# Fitting a nanobody to an acidic helix and its neighbors

How can a binder grip a surface where charged and oily side chains lie side by side? The target, a secoisolariciresinol dehydrogenase-like protein from Pentapetalae (possibly one domain of it), poses this problem. Its site mixes acidic and hydrophobic groups on a helix, next to a loop, a strand and a second helix bearing a lysine. Covering the oily parts sheds water favorably, but buried polar groups need new partners.

Target sequence: MAATAQVLTSITRRLEGKVALITGAASGIEECTAKLFSQNGAKVVIADVQDELGLSVVEAIGPINSTYVHYDVTNEDDVKNAVDKTISI

Starting nanobody: QVQLVESGGGLVQAGGSLRLSCAASGSIIEILLSGWYRQAPGKQRELVATIFSNGRINYADSVKGRFTISRDNAKNTVYLQMNSLKPEDTAVYYCRHYIRTYSSITEYWGQGTQVTVSS

Co-folded model of the target and the binder:
């Protein structure tokens, strides 16, 4: 809904200046969370194993306010990389 | 590490064509997403075109039917063929790649190449 989307305003940017790492954010509630956080001023790191879906979320939010990392919770290098990326932005 | 080299910009008359290239080099396992963005003076950077590794393509409405994005995986290069150019297309064009290396997937941006369309 174009009118509804335009009502999503910056009246309250409660997360301005914050960076959020959101795991599982290529789909579902976590994808919605990432979009909502970015609408409230946060930069978001989209962390998932579903690379194409995660990159589509970044495309939707925009590259200034989001980035993607491949994240498998069982992989220690992925966990470290996700944390390092979040700290660097 | 990864480096991006953009080329193909320049000055062209309205109605003309240009072909932009963006080659990635370095420790690359796979390019997952490539794209072109542009920024005109006094405006925000905007999406022009993207291409995913699975072949899915997206264009901004303002360029559909005139611009074509493509890639050459053997050369790790993304192209933007720009036909029927208009003065409104004047901008700095930036390429972006999301690249898998051994330890990460991350984005890389080019330095930008100027496209100027004269009437």
């Amino acid at each position: 809904m174009a009118a509804t989307a335009q009502v999503l305003t910056s009246i309250t940017r409660r997360l301005e200046g914050k960076v959020a790492l959101i795991t599982g954010a290529a789909s579902g509630i976590e994808e919605c969370t990432a979009k909502l956080f970015s609408q409230n001023g946060a930069k978001v790191v989209i962390a998932d194993v579903q690379d194409e879906l995660g990159l589509s979320v970044v495309e939707a939010i925009g590259p200034i306010n989001s980035t993607y990392v491949h994240y498998d919770v069982t992989n220690e290098d992925d966990v470290k990389n996700a944390v390092d990326k979040t700290i660097s932005i | 590490q990864v480096q991006l080299v953009e080329s193909g910009g320049g000055l062209v008359q309205a109605g003309g064509s240009l072909r932009l290239s963006c080659a990635a080099s370095g420790s690359i396992i796979e390019i997952l997403l490539s794209g072109w963005y542009r920024q005109a003076p006094g405006k925000q950077r905007e999406l022009v075109a993207t291409i995913f590794s699975n072949g899915r393509i997206n264009y901004a409405d303002s360029v559909k039917g005139r611009f074509t994005i493509s890639r050459d995986n053997a050369k790790n290069t993304v192209y933007l063929q720009m036909n029927s150019l208009k003065p409104e297309d004047t901008a700095v064009y930036y390429c972006r790649h999301y690249i898998r290396t051994y330890s990460s997937i991350t984005e890389y941006w080019g330095q930008g190449t100027q496209v100027t369309v004269s009437s």

All structures and binding effects described here come from computation, and none has been measured. Numbering runs sequentially along each chain, without an antibody scheme. Mutations are always in the binder, and each variant is compared with the parent, the best design up to that point.

## 1. R56Y + R100K

Binder R56 in CDR2 hydrogen-bonds to target S56, and R100 in CDR3 forms a salt bridge with target D51. What happens with tyrosine and lysine in their places?

The pair is predicted to impair binding. No reliable complex emerges, so new contacts cannot be assigned. Lysine keeps the charge but has less reach than arginine, which may matter, although either mutation could be responsible.

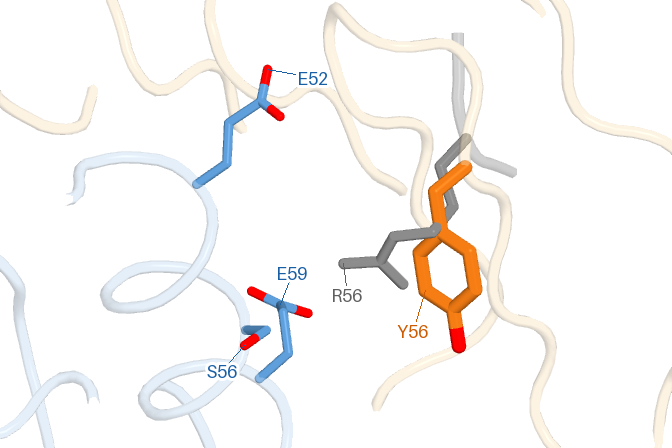
R56Y near target E52, S56 and E59, with the old side chain gray, the new one orange and target residues blue. Only one of the repeated predictions is pictured each time, with dashes for its possible hydrogen bonds; only those that persist from model to model count as bonds in the text.

## 2. R96Y

At the base of CDR3, R96 only grazes target V58 and P63. How does an aromatic ring fare here?

The modelled interface improves, and this variant becomes the parent. Y96 rests against target P63, whose nonpolar ring probably suits tyrosine better than a charged neighbor. Binder R45 and W109 also gain packing on target I64, and binder E107 gains a hydrogen bond to target T67.

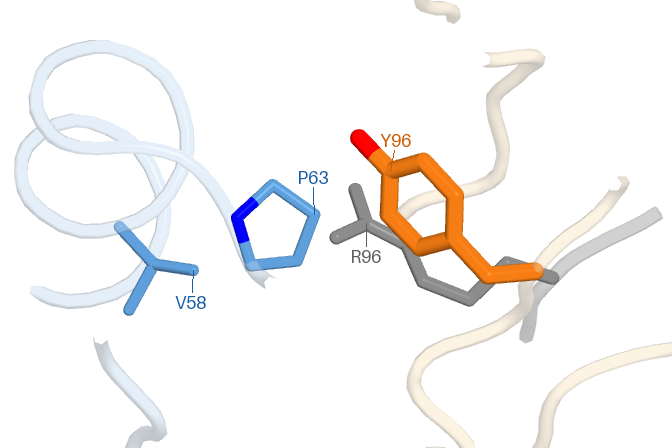
R96Y beside target V58 and P63.

## 3. L33Y + R56L + E107D

In CDR1, L33 touches target L55. Binder R56 now bonds with target S56 and E59, and E107 in CDR3 with target T67 and K85. What follows from changing all three?

Binding is predicted to be impaired. Y33 and D107 keep their predecessors' partners, but L56 makes no lasting contact. Packing also disappears between binder L32, F52 and I105 and target L55, E59 and D51, respectively. The fit appears looser, with no single mutation clearly at fault.

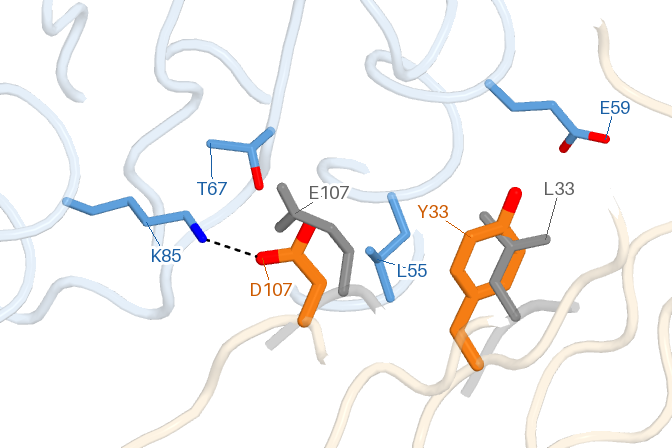
E107D and L33Y with target L55, E59, T67 and K85.

## 4. N54S + Y98G + T106N

N54 in CDR2 hydrogen-bonds to target E52. In CDR3, Y98 packs against target L55, V58 and Y68 and bonds to T67, while T106 brushes target K85. What does this combination do?

It is predicted to improve binding, and all three mutations carry forward. S54 keeps the bond to target E52, G98 has no stable contact, and both N106 and the binder's I105 backbone bond to target K85. Binder L47 and F52 gain packing on target E59 and E52, respectively, while the E107 salt bridge and W109's contact with target I64 lapse. Removing the ring may let CDR3 settle differently, but the credit cannot be divided.

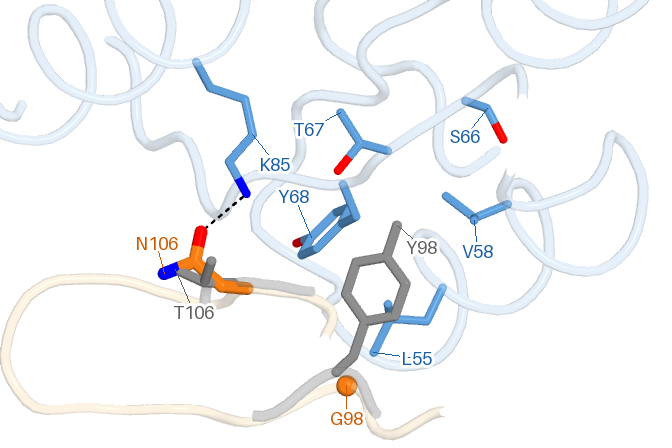
Y98G and T106N among target L55, V58, S66, T67, Y68 and K85.

## 5. L33I + S34E

Binder L33 lies against target L55, and neighboring S34 has no consistent partner. How do an isomer and an added acid affect this part of CDR1?

The modelled interface improves, giving a new parent. I33 still touches target L55, and E34 stays out of steady contact. Binder N58 gains packing on target E59 as binder R56 loses its salt bridge there. These contacts do not explain the gain.

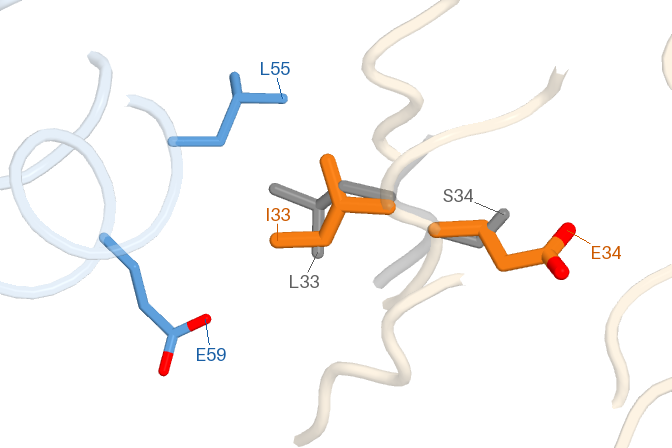
L33I and S34E near target L55 and E59.

## 6. L32R + T50D + I105F

Binder L32 touches target L55, and T50 in CDR2 hydrogen-bonds to target E59. I105 in CDR3 packs on target D51 and Y68, with a backbone bond to K85. What comes of two new charges and a ring?

The modelled interface deteriorates sharply. R32 forms a salt bridge with target D51, but D50 puts a negative charge beside target E59. F105 lies against target L55, Y68 and H70 without the backbone bond, and binder Y96 leaves target P63. Exchanging a hydrogen bond for repulsion plausibly contributes.

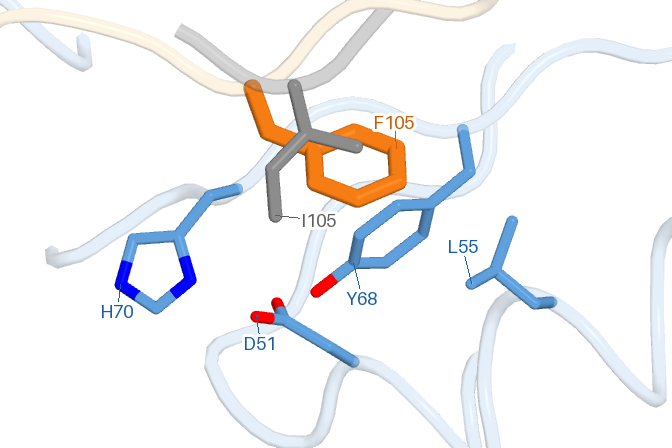
I105F with target D51, L55, Y68 and H70.

## 7. E107M

Binder E107 packs against target T67 and hydrogen-bonds to both that residue and the Y68 backbone. What is the effect of an uncharged chain of similar length?

This mutation is predicted to impair binding severely, leaving no dependable pose. Methionine cannot reproduce a carboxylate's hydrogen bonds, which suggests that polar attachment to the target strand is important.

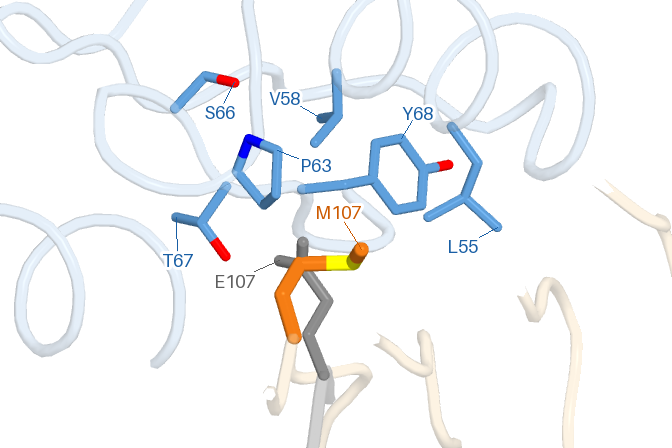
E107M near target L55, V58, P63, S66, T67 and Y68.

## 8. I33F + F52S + I105L

Binder I33 touches target L55, F52 in CDR2 spans target E52, L55 and S56, and I105 contacts target D51, Y68 and K85. How does redistributing their bulk work out?

Predicted binding is greatly impaired. F33 reaches target L55 and E59, while S52 contacts only target E52. L105 keeps the packing but loses the backbone bond. New hydrogen bonds to target E52 apparently cannot offset the combined changes, including the loss of a ring across the helix.

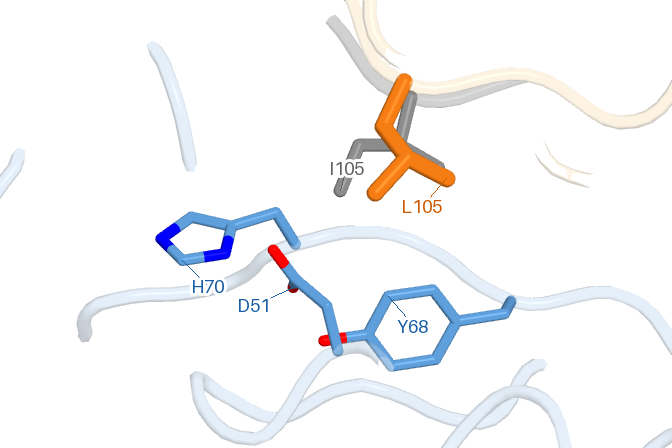
I105L beside target D51, Y68 and H70.

## 9. N58D + S103D + S104G

Binder N58, at the end of CDR2, packs against and hydrogen-bonds to target E59. S103 and S104 in CDR3 barely reach target N81. What do two aspartates and a glycine bring?

Together they are predicted to improve binding, and the variant becomes the parent. D58 still packs on target E59 despite their like charges, while D103 and G104 make no steady contacts. The binder's S54 backbone gains a bond to target E52, but binder R56 loses its bonds to target E52 and S56. The contacts offer no clear explanation, though glycine might ease the CDR3 turn.

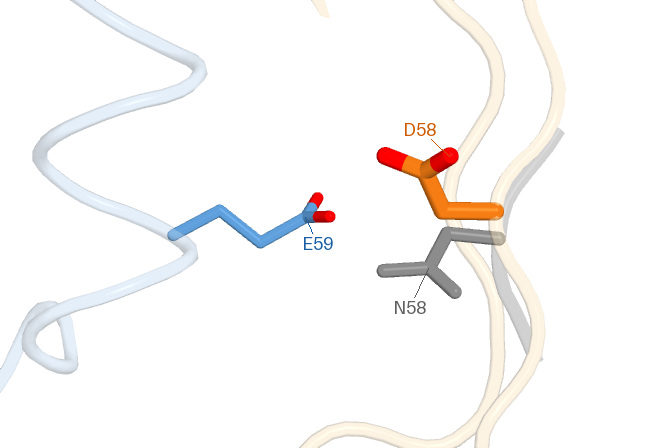
N58D next to target E59.

## 10. I105F

Binder I105 still lies against target D51 and Y68, its backbone bonded to K85. What does phenylalanine do on its own?

The modelled interface deteriorates. F105 keeps target Y68 and the backbone bond but trades D51 for L55. Binder R56 regains contacts, yet binder E107 loses its bond to the target Y68 backbone, and the S54 backbone bond also goes. The larger ring may shift CDR3 against the strand.

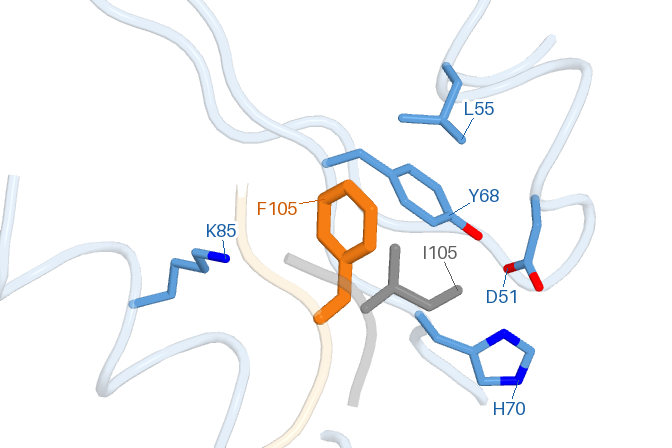
I105F among target D51, L55, Y68, H70 and K85.

## 11. R100Y

Binder R100 pairs with target D51. How does a neutral aromatic side chain compare?

It is predicted to impair binding substantially. Y100 finds no lasting partner, and binder E107 loses its bond to the target Y68 backbone. The salt bridge probably helps to position the rest of CDR3.

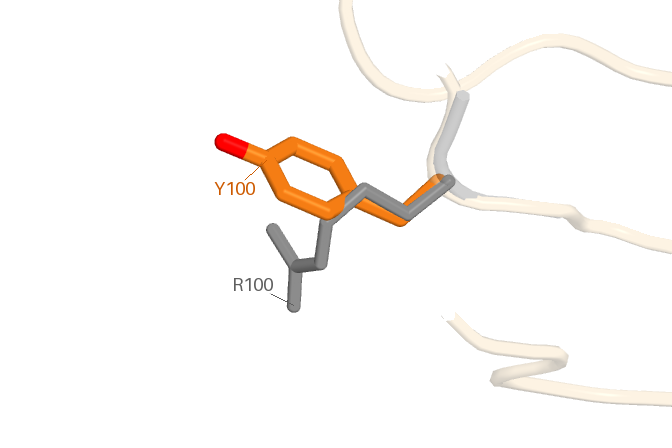
R100Y with the parent overlaid on the variant's pose and no target residue close enough to draw.

## 12. I105L + E107P

Binder I105 contacts target D51, Y68 and K85, while E107 bonds to target T67 and Y68. What results from leucine and proline?

The modelled interface deteriorates badly, and no trustworthy pose is found. Proline removes the carboxylate and constrains the backbone, a likely cause given E107M, though leucine's share is unknown.

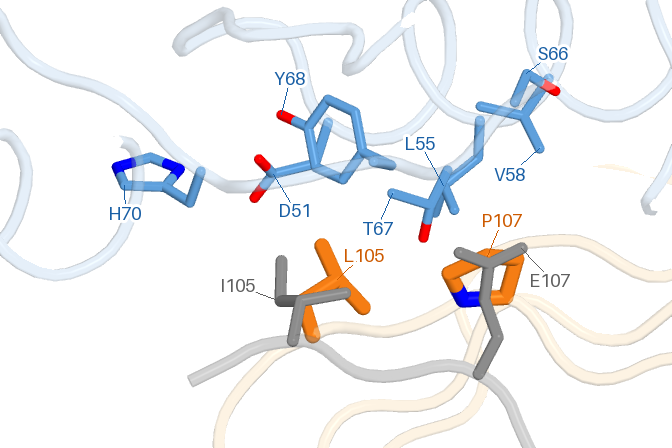
E107P and I105L near target D51, L55, T67, Y68 and H70.

## 13. D58P + I105R + N106D

Binder D58 sits against target E59, I105 packs on target D51 and Y68, and N106 hydrogen-bonds to target K85. How do a proline and two new charges fare?

They are predicted to impair binding greatly. The complex is too uncertain to show whether either charge finds a partner. Lost hydrophobic packing or a backbone distorted by proline could each contribute.

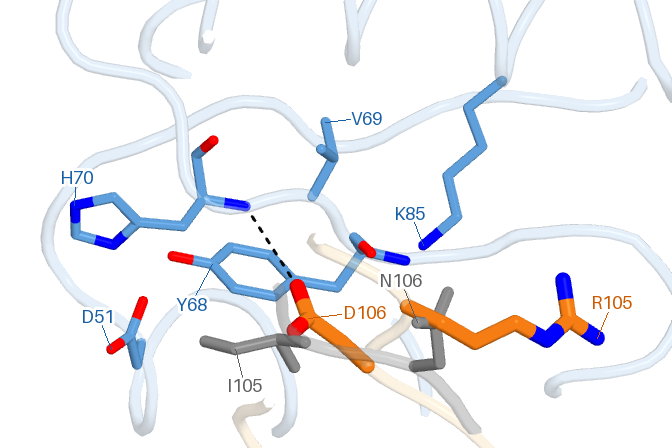
I105R and N106D with target D51, Y68, V69, H70 and K85.

## 14. R100G

The side chain of binder R100 reaches target D51. What happens when it is removed altogether?

Predicted binding is severely impaired, with no convincing pose. Glycine adds no bulk, so this result and R100Y together point to the missing salt bridge as the likely problem.

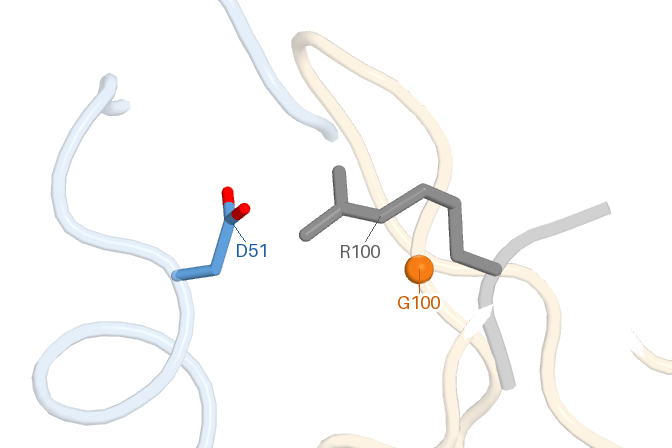
R100G near target D51, with the variant overlaid on the parent's pose.

## 15. F52V

Binder F52 covers target E52, L55 and S56. What is the effect of a smaller hydrophobic residue?

The modelled interface deteriorates markedly. V52 reaches only target E52. Binder I33 and T50 gain packing on target E59, but binder N106 loses target K85. Valine seems too short to span this face of the helix.

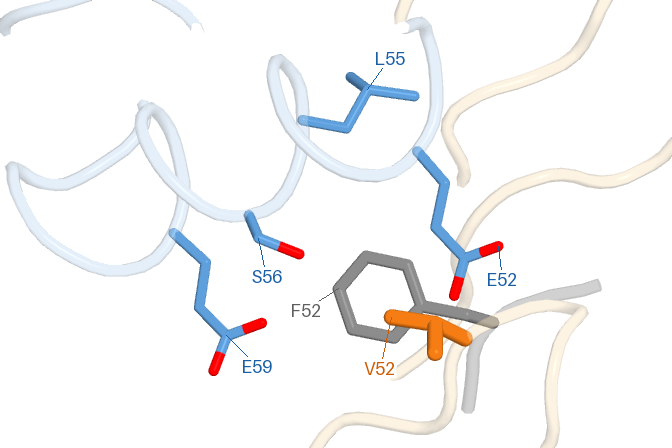
F52V against target E52, L55, S56 and E59.

## 16. S54Y + E107D

Binder S54 bonds to target E52 through both side chain and backbone, and E107 holds target T67 and Y68. What follows when one grows and the other shortens?

A large impairment of binding is predicted. Y54 merely packs on target E52, which loses binder F52 and now lies near the like charge of binder E30. D107 keeps only the bond to target T67. Both mutations remove hydrogen bonds, so both may contribute.

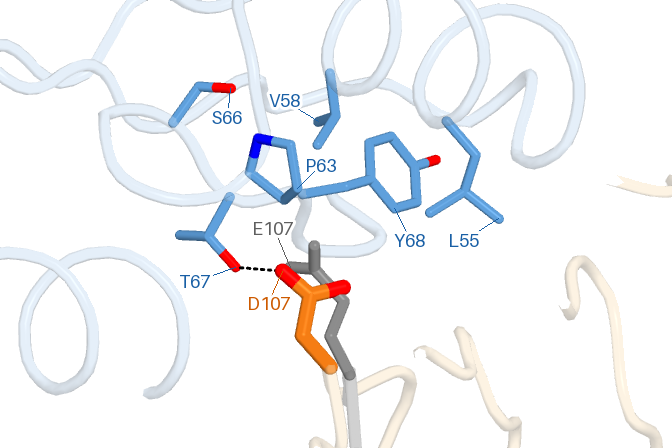
E107D near target L55, V58, P63, S66, T67 and Y68.

## 17. R100K + E107R

Binder R100 pairs with target D51, and E107 bonds to the target strand. What comes of keeping one charge and reversing the other?

The modelled interface deteriorates drastically, leaving no credible arrangement. Arginine at 107 cannot accept hydrogen bonds as glutamate does, which could suffice. Lysine's own effect at 100 remains unresolved.

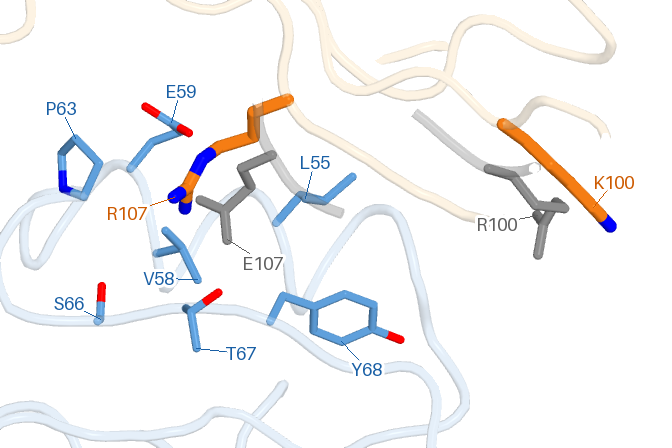
E107R and R100K with target L55, V58, E59, T67 and Y68.

## 18. L32V + D58W + E107F

Binder L32 touches target L55, D58 adjoins target E59, and E107 bonds to target T67 and Y68. How does an all-hydrophobic set of replacements behave?

It is predicted to impair binding heavily, and the nanobody docks differently. V32 has no steady partner, W58 meets target K80, and F107 packs against target L21, Y71, V79 and V83. Losing the strand bonds may release the original pose, and the new packing apparently does not compensate.

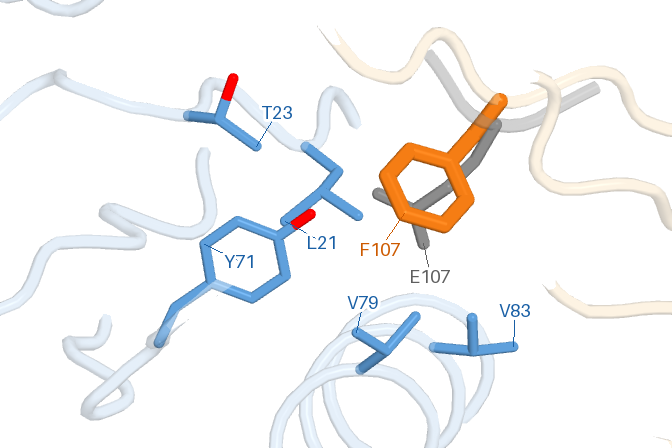
E107F with target L21, T23, Y71, V79 and V83, the parent overlaid on the variant's pose.

## 19. F52Y + Y96R + E107R

Binder F52 covers the target helix around L55, Y96 rests on target P63, and E107 bonds to target T67 and Y68. What do an added hydroxyl and two arginines do?

The modelled interface deteriorates steeply, with no pose that can be trusted. Undoing R96Y and removing the glutamate are both plausible causes, so little can be inferred about tyrosine at 52.

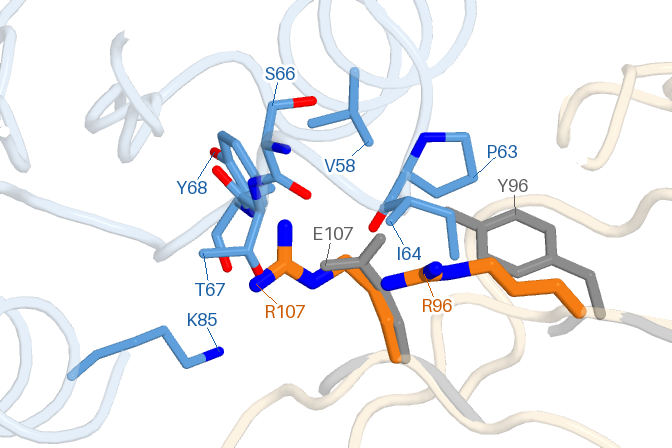
E107R and Y96R near target V58, P63, T67, Y68 and K85, with the variant overlaid on the parent's pose.

## What this target wants from a binder

The best design is variant 9, which carries L33I + S34E + N54S + N58D + R96Y + Y98G + S103D + S104G + T106N. Its interface is confidently modelled, and it is predicted to bind far better than the starting nanobody.

Final sequence: QVQLVESGGGLVQAGGSLRLSCAASGSIIEILIEGWYRQAPGKQRELVATIFSSGRIDYADSVKGRFTISRDNAKNTVYLQMNSLKPEDTAVYYCYHGIRTYDGINEYWGQGTQVTVSS

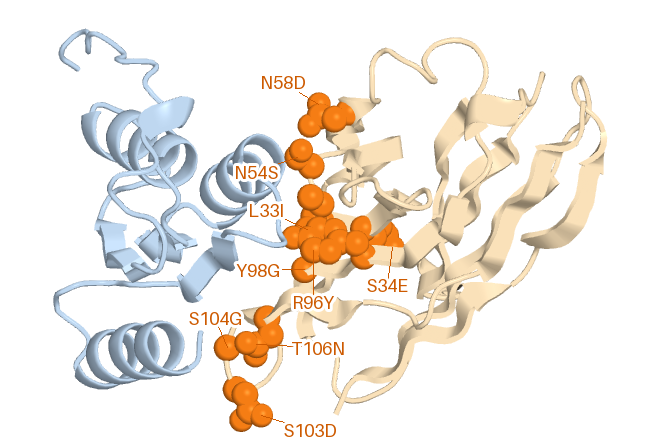
The final complex, with the target pale blue, the binder pale orange and side chains that differ from the start as orange spheres.

The predictions favor hydrophobic packing flanked by specific polar contacts. Single mutations give the clearest support to five binder positions: arginine at 100 for target D51, glutamate at 107 for target T67 and the Y68 backbone, phenylalanine at 52 across the helix, tyrosine at 96 on target P63, and isoleucine over phenylalanine at 105 beside target D51 and Y68.

Less directly, they favor aliphatic residues at binder 32 and 33 against target L55, and small hydrogen-bonding residues at 50, 54 and 106 for target E59, E52 and K85, respectively. Binder framework residues Y37, R45 and W109 cover the target's P63 and I64 loop.

The changes to avoid, by these predictions, are removing the charge at 100, replacing the glutamate at 107, shrinking 52 and putting a ring at 105. Charge alone is an unreliable guide, since an acid near target E59 appears in an improved variant at binder 58 but in a much poorer one at 50.